# Mutating a nanobody against a bacterial selenoprotein B

A lone phenylalanine is the only aromatic residue in this binding site, a patch of loops, strand and helix dotted with acidic side chains. The target is selenoprotein B of a bacterial glycine/betaine/sarcosine/D-proline reductase, and the binder is a 115-residue nanobody.

Target sequence: MALSRKCVPFTPFDRELAKSSIAIVTAGGVHMKEQEPFNIADELGDLTFRIIPPDVDSKNLMVTHHHYDHSDADHDINVVFPIDVLRDLVEEGFVGGVARKHVGYMGYTMQLKAMYEGTAPEIANEIDRGSRADAVVLTGG

Starting nanobody: QLQLVESGGGLVQAGGSMRLSCAASRNIRLYVMGWHRQAPGKQRELVAKILTDTTSYADSVKGRFTISRDNTKNTVYLQMNSLKVEDTAVYYCAAKPLSTGRKYWGQGTQVTVSS

In silico complex, binder last:
């Protein structure tokens, strides 16, 4: 997941979007304000992630990240975590639903093997478990 | 709640070796496990951390200390070789679940390196 950010992971999507539940997974360091911030002092990168509920107030989200310019996201989180856009699309009938779990993580790491074997599979498991997402939107920082 | 219990500390002469253990109350596979230390009058500092088979070390201990873990025993180890007087500190086990990043701490174990 994180390792293919420039080459966005793409599973061919052959289902109608109007019947699909969508999860957002962002590498942009997004978390709720009450959640533990990512550790930006670790130059090897933070390998953890945060689960974000589908009913989150977008104003309660913030970015903790040192490895990209997130000034636009600081003004409008939808740039990296388009939860309000997704809700609008569901309300308008273009998308079937907002999945039950979404994920923010800090996509920068020098520990690629740990990301590959630990963090990314567990993110995938959390999205699959209990969320019933039909598709995932991947965003970067 | 995850509980962490350190053991293996004590008195050792400079140049010697010591192995610390940290027993966790549950499976540690999905945690970033680590050792920190705090010398008298100093800030607590990261010594080593591990997730899966990937390890990271503070510069001051690289080449002398080795972190490892045994997921079947829910235990993390710190093998400390070529000990120096400046390694004297209370050593703390720490755990961060991948899904929250919230750090849990053990109570610490004293390591004293005499010259």
């Amino acid at each position: 997941m994180a390792l293919s950010r420039k080459c966005v992971p793409f599973t061919p999507f052959d289902r109608e979007l109007a019947k699909s539940s969508i999860a957002i997974v962002t590498a942009g360091g997004v978390h709720m304000k009450e959640q533990e911030p990512f550790n930006i002092a670790d130059e090897l990168g933070d390998l953890t992630f945060r689960i974000i509920p589908p009913d989150v107030d977008s104003k309660n989200l913030m970015v903790t990240h040192h490895h990209y310019d997130h000034s636009d996201a600081d003004h409008d989180i939808n740039v990296v975590f388009p939860i309000d856009v997704l809700r609008d699309l569901v309300e308008e009938g273009f998308v079937g639903g907002v999945a039950r779990k979404h994920v923010g993580y800090m996509g920068y790491t020098m520990q690629l093997k740990a990301m590959y074997e630990g963090t990314a599979p567990e993110i995938a498991n959390e999205i699959d478990r209990g969320s019933r997402a039909d598709a995932v939107v991947l965003t970067g920082g | 709640q995850l509980q962490l219990v350190e053991s293996g500390g004590g008195l050792v002469q400079a140049g010697g070796s010591m192995r610390l253990s940290c027993a966790a109350s549950r499976n540690i596979r999905l945690y970033v496990m680590g050792w920190h230390r705090q010398a008298p009058g100093k800030q607590r500092e990261l010594v080593a951390k591990i997730l899966t088979d990937t390890t990271s070390y503070a510069d001051s201990v690289k080449g002398r200390f080795t972190i490892s873990r045994d997921n079947t025993k829910n235990t993390v180890y710190l093998q400390m070789n070529s000990l120096k007087v400046e390694d004297t500190a209370v050593y703390y086990c720490a755990a961060k679940p991948l899904s929250t990043g919230r750090k849990y701490w053990g109570q610490g174990t004293q390591v004293t390196v005499s010259s």

All structures and binding changes here are computed, and none is confirmed by measurement. Each round mutates the working design, meaning the best so far. Numbering runs sequentially along each chain instead of following an antibody scheme.

## Round 1: G101D

Binder Gly101, in CDR3, only grazes target Glu36, Thr48 and Arg50. Is G101D likely to make the binder stickier?

Prediction: No, likely less sticky. The variant has no reliable modelled pose. Aspartate may bring unwelcome charge near Glu36, or the loop may need glycine's flexibility.

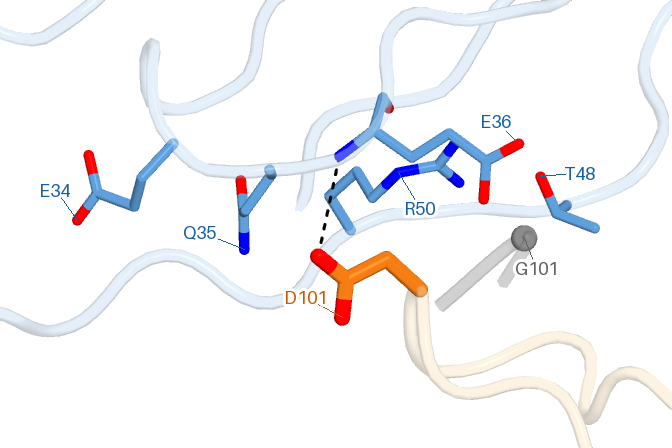
G101D near target Glu36, Thr48 and Arg50, with the old residue gray, the new one orange and the target's residues blue. In every panel, a dashed line is a polar contact in that particular model; the text counts only contacts that most of the models share.

## Round 2: K49N+T55S

In CDR2, binder Lys49 forms a salt bridge with target Asp42, while Thr55 brushes target Gln111. Is the K49N+T55S variant worth pursuing?

Prediction: Yes, it is expected to bind better, and it becomes the working design. Asn49 hydrogen-bonds to Gln111, Ser55 makes no lasting contact, and binder Val32 now meets target Leu47. A compact, neutral amide may fit better than lysine, though neither mutation is tested alone.

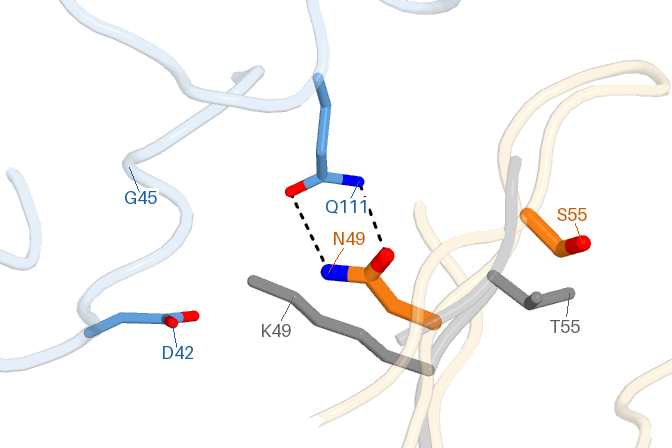
K49N+T55S with target Asp42, Gly45 and Gln111.

## Round 3: L51N

Binder Leu51, in CDR2, nestles against target Leu47, Ala114 and Gly118. Is the interaction likely to be reinforced by L51N?

Prediction: No, likely badly undermined. No dependable pose emerges. Leucine probably fills a greasy patch between the target's loop and helix, where a polar amide would give up water for little in return.

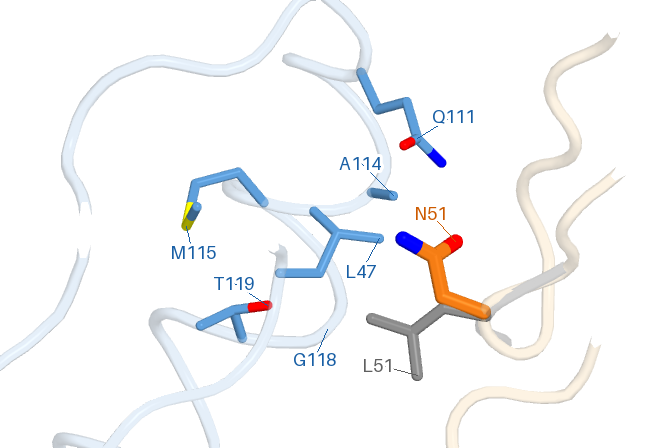
L51N, overlaid on the earlier pose, with target Leu47, Ala114 and Gly118.

## Round 4: L30F

Binder Leu30, in CDR1, rests against Glu122 on the target's helix. Does L30F give the target a stronger partner than the working design?

Prediction: No, a weaker one is expected. Phe30 touches the same glutamate, so the contacts don't explain the loss. A rigid ring may simply fit less comfortably.

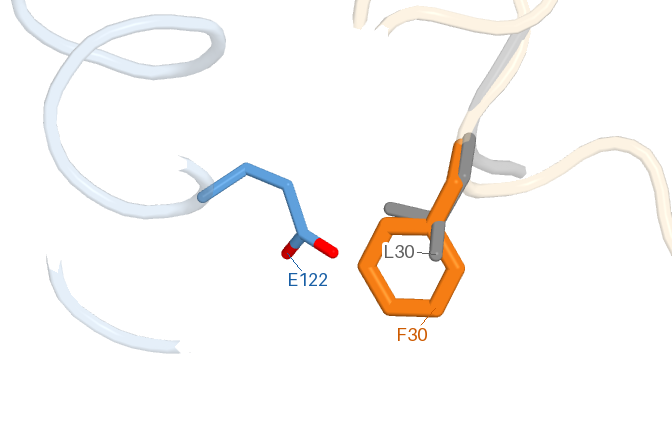
L30F beside target Glu122.

## Round 5: L98M

Binder Leu98, in CDR3, lies against target Phe49 and Glu122, and its backbone hydrogen-bonds to that of Phe49. Suppose someone swaps in L98M. Would that be an upgrade?

Prediction: No, more of a wash for computed binding, so leucine stays. Methionine keeps the same contacts, probably because it is similarly hydrophobic and the hydrogen bond uses only backbone atoms.

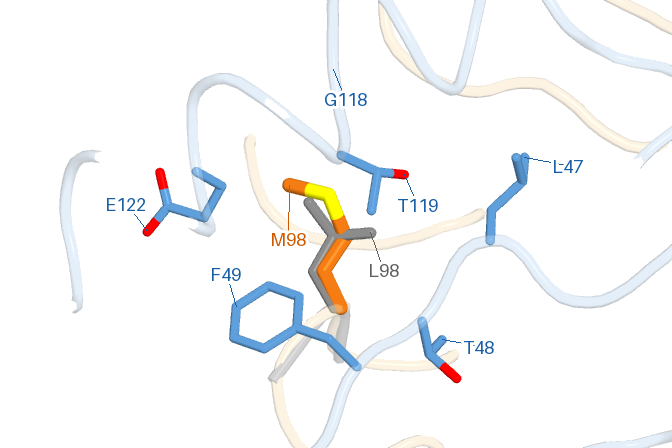
L98M with target Leu47, Phe49 and Glu122.

## Round 6: T54E

Binder Thr54, in CDR2, touches target Lys113 and Ala114 near the start of a helix. True or false: T54E makes the nanobody a weaker binder.

Prediction: False, it is modelled as stronger, and T54E joins the working design. Glu54 touches target Gln111 as well and hydrogen-bonds to the backbone of Lys113 and Ala114. Binder Thr52 gains contact with target Glu117, while binder Lys96 loses its salt bridge to target Asp46.

A helix's first turn has unpaired backbone NH groups and a partial positive charge, so glutamate plausibly helps by capping it.

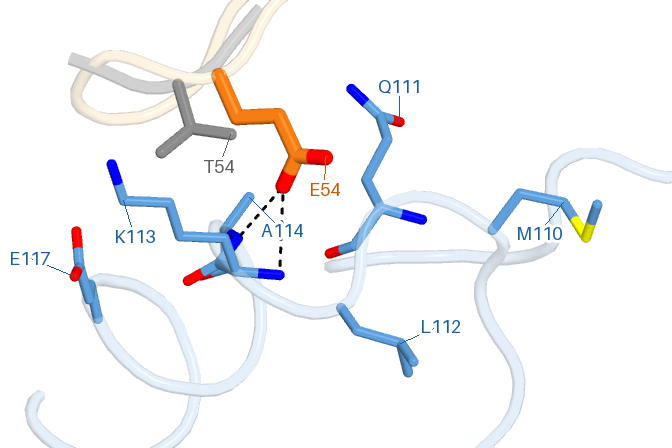
T54E with target Gln111, Lys113 and Ala114.

## Round 7: L30D+P97S

Binder Leu30 leans on target Glu122, and Pro97 in CDR3 hardly reaches target Thr48. Is L30D+P97S likely to make the binder stickier?

Prediction: No, likely less sticky. Asp30 puts a negative charge beside Glu122, while Ser97 stays peripheral. Repulsion may outweigh gains elsewhere, including binder Lys96's restored salt bridge, but losing proline could also loosen CDR3.

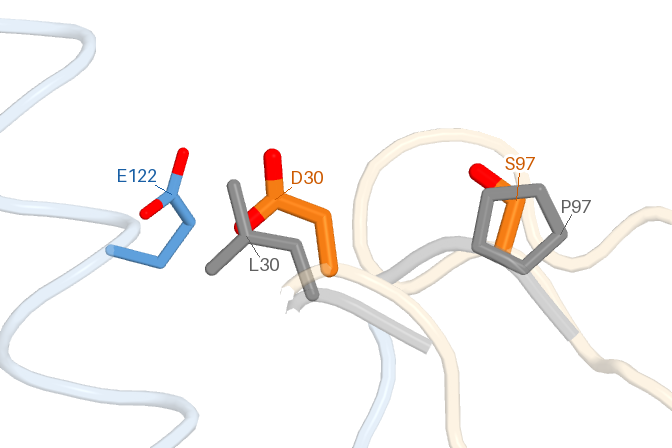
L30D+P97S with target Glu122.

## Round 8: T52F+E54L

Binder Thr52 touches target Glu117, and Glu54 bonds to the backbone of the target's helix. Is the T52F+E54L variant worth pursuing?

Prediction: No, it is expected to bind far worse. Phe52 contacts target Gly118, and binder Leu51 trades target Ala114 for Gly118. Leu54 still lies against the helix, but its side chain cannot hydrogen-bond. The lost cap is a likely cause, though the bulky ring may contribute.

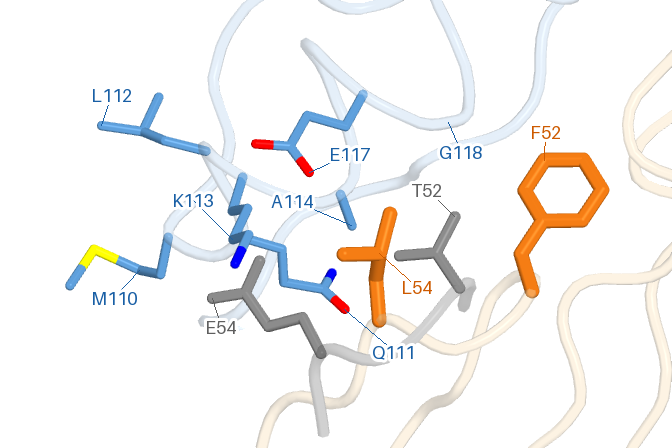
T52F+E54L with target Lys113, Ala114, Glu117 and Gly118.

## Round 9: N49Y

Binder Asn49 hydrogen-bonds to target Gln111. Is the interaction likely to be reinforced by N49Y?

Prediction: No, likely undermined. Tyr49 bonds to target Asp42 and Gln111 and touches target Leu44, which looks promising on paper. However, binder Ser56 loses contact with Gln111, hinting that the large ring disturbs its neighbours.

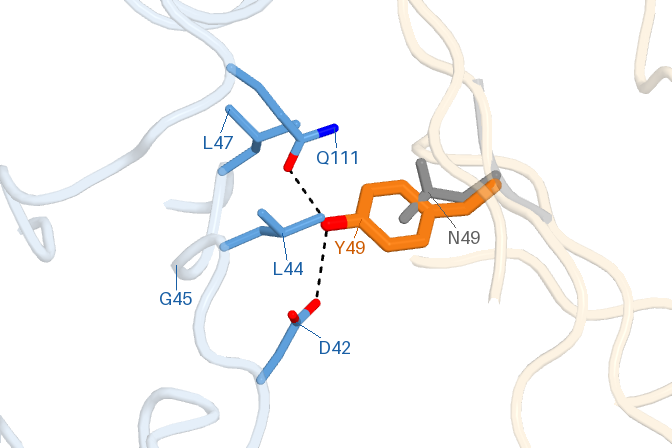
N49Y with target Asp42, Leu44 and Gln111.

## Round 10: S99V

Binder Ser99, in CDR3, sits against target Phe49. Does S99V give the target a stronger partner?

Prediction: No, a weaker one is expected. Val99 keeps Phe49 and adds target Ile51, and binder Lys96 regains its salt bridge. These contacts don't account for the decline, though a branched side chain might strain the loop.

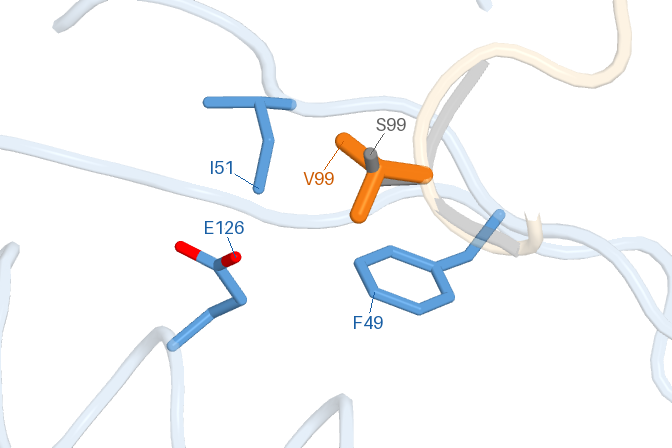
S99V with target Phe49, Ile51 and Glu126.

## Round 11: V32G+D53E

Binder Val32, in CDR1, touches target Leu47. Binder Asp53, in CDR2, forms a salt bridge with target Lys113 while lying near the target's like-charged Glu117. Would swapping in V32G+D53E be an upgrade?

Prediction: No, a large predicted downgrade, with no trustworthy pose. Glycine removes a hydrophobic side chain, and the longer glutamate may misplace its charge. Either could be responsible.

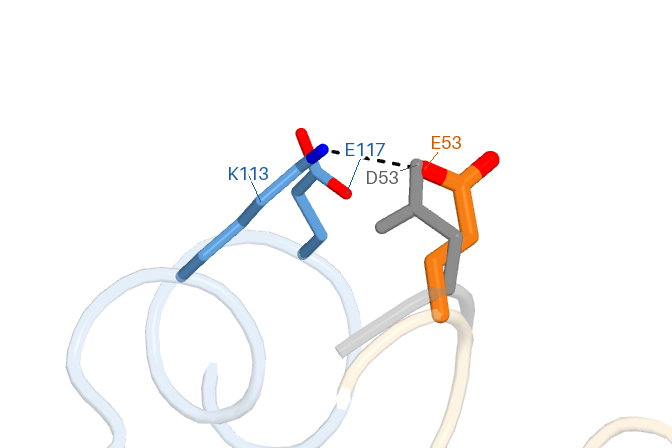
D53E with target Lys113 and Glu117.

## Round 12: T100E

Binder Thr100, in CDR3, makes a backbone hydrogen bond to target Arg50. True or false: T100E weakens binding.

Prediction: True, computed binding becomes much weaker. Glu100 forms no salt bridge with Arg50, and its backbone bonds to the backbone of target Phe49 instead. The loop may be shifting to accommodate another negative charge at an already acidic site.

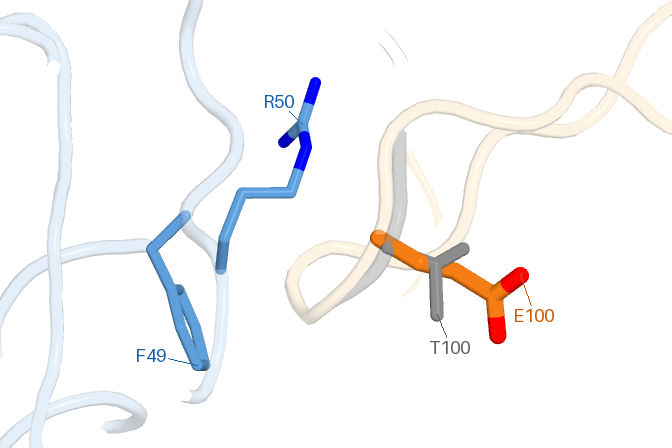
T100E with target Phe49 and Arg50.

## Round 13: L51I+P97D

Binder Leu51 contacts target Leu47 and Ala114, while Pro97 skims target Thr48. Is L51I+P97D likely to make the binder stickier?

Prediction: No, likely far less sticky. Ile51 touches target Ala114 and Gly118, but both it and binder Val32 lose Leu47. Binder Thr52 loses target Glu117, and binder Glu54 ends up near that like charge. Isoleucine's earlier branching may upset the packing, although Asp97, still at the margin, could also reshape CDR3.

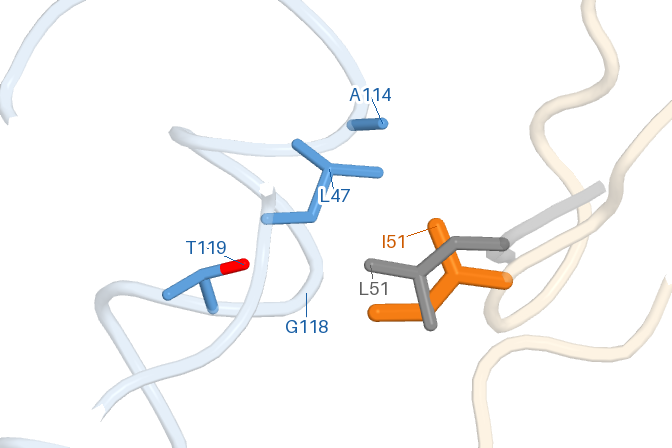
L51I with target Leu47, Ala114 and Gly118.

## Round 14: L30R+V32Y

Binder Leu30 and Val32 touch target Glu122 and Leu47, respectively. Is the L30R+V32Y variant worth pursuing?

Prediction: No, it is expected to bind worse. Arg30 forms a salt bridge with Glu122 but approaches target Arg129. Tyr32 keeps Leu47 and bonds to target Gln111, which binder Asn49 and Ser56 both lose. Charge repulsion, crowding around Gln111 or both may outweigh the new bonds.

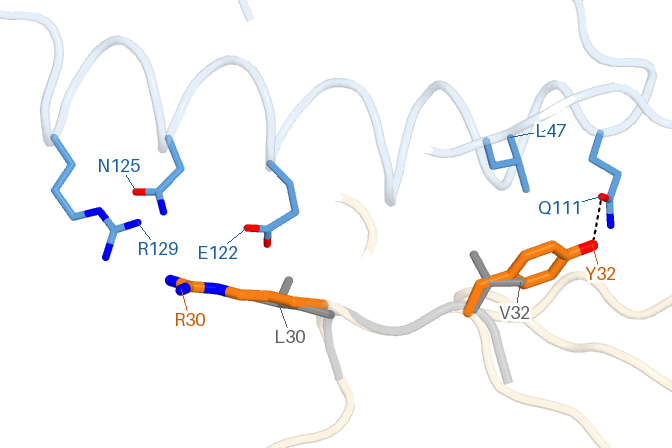
L30R+V32Y with target Leu47, Gln111, Glu122 and Arg129.

## Round 15: E54T+P97S

Binder Glu54 bonds to the backbone of target Lys113 and Ala114, and Pro97 makes only glancing contact with target Thr48. Is the interaction likely to be reinforced by E54T+P97S?

Prediction: No, likely undermined. Thr54 touches both helix residues without those hydrogen bonds, and Ser97 remains marginal. The result fits the capping idea from round 6, though P97S may share the blame.

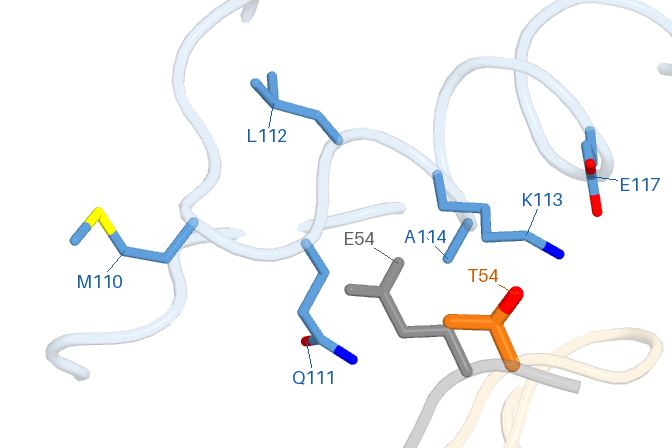
E54T with target Gln111, Lys113 and Ala114.

## Round 16: S56A

Binder Ser56, in CDR2, rests against target Gln111. Does S56A give the target a stronger partner?

Prediction: Yes, a stronger partner is expected, and S56A is kept. Ala56 touches both Gln111 and target Leu44, while binder Glu54 gains a backbone hydrogen bond to Gln111. A methyl group probably suits the neighbouring leucine better than serine's hydroxyl does.

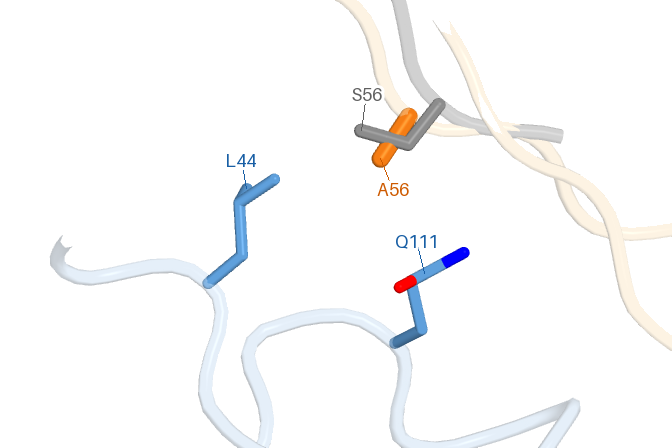
S56A with target Leu44 and Gln111.

## The final design: K49N+T54E+T55S+S56A

The best design overall is predicted to bind far better than the starting nanobody, and its interface is modelled with confidence.

Final sequence: QLQLVESGGGLVQAGGSMRLSCAASRNIRLYVMGWHRQAPGKQRELVANILTDESAYADSVKGRFTISRDNTKNTVYLQMNSLKVEDTAVYYCAAKPLSTGRKYWGQGTQVTVSS

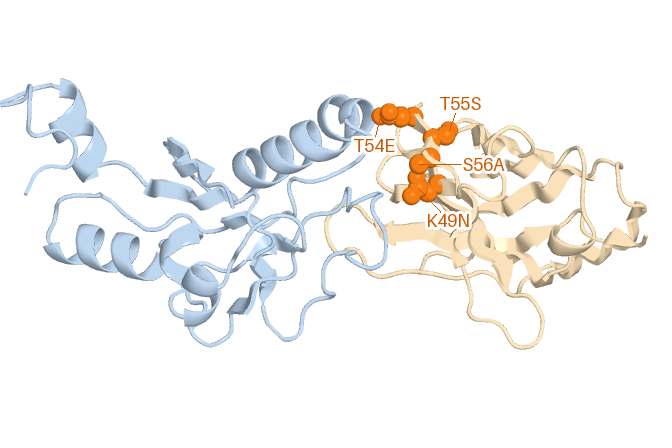
The final complex, with the target pale blue, the binder pale orange and the mutated side chains as orange spheres.

## What this target wants from a binder

The predictions favor a CDR2 fitted to target Gln111 and the helix that follows it. On the binder, that means glutamate at 54 to cap the helix, a compact hydrogen-bonding asparagine at 49 (introduced together with Ser55), and a small nonpolar alanine at 56.

They also favor modest aliphatic side chains: binder Leu51 and Val32 against target Leu47, and binder Leu30 against target Glu122. CDR3 holds target Phe49 and Arg50 through backbone hydrogen bonds, with leucine or methionine at 98 and the small, polar Ser99 and Thr100 left in place.

The predictions argue against asparagine at binder position 51, aromatic rings at 30 or 49, valine at 99, and acids at 100 or 101. Extra contacts alone are a poor guide, since the salt bridge from binder Lys96 to target Asp46 returns in several variants predicted to bind worse and is absent from the final design.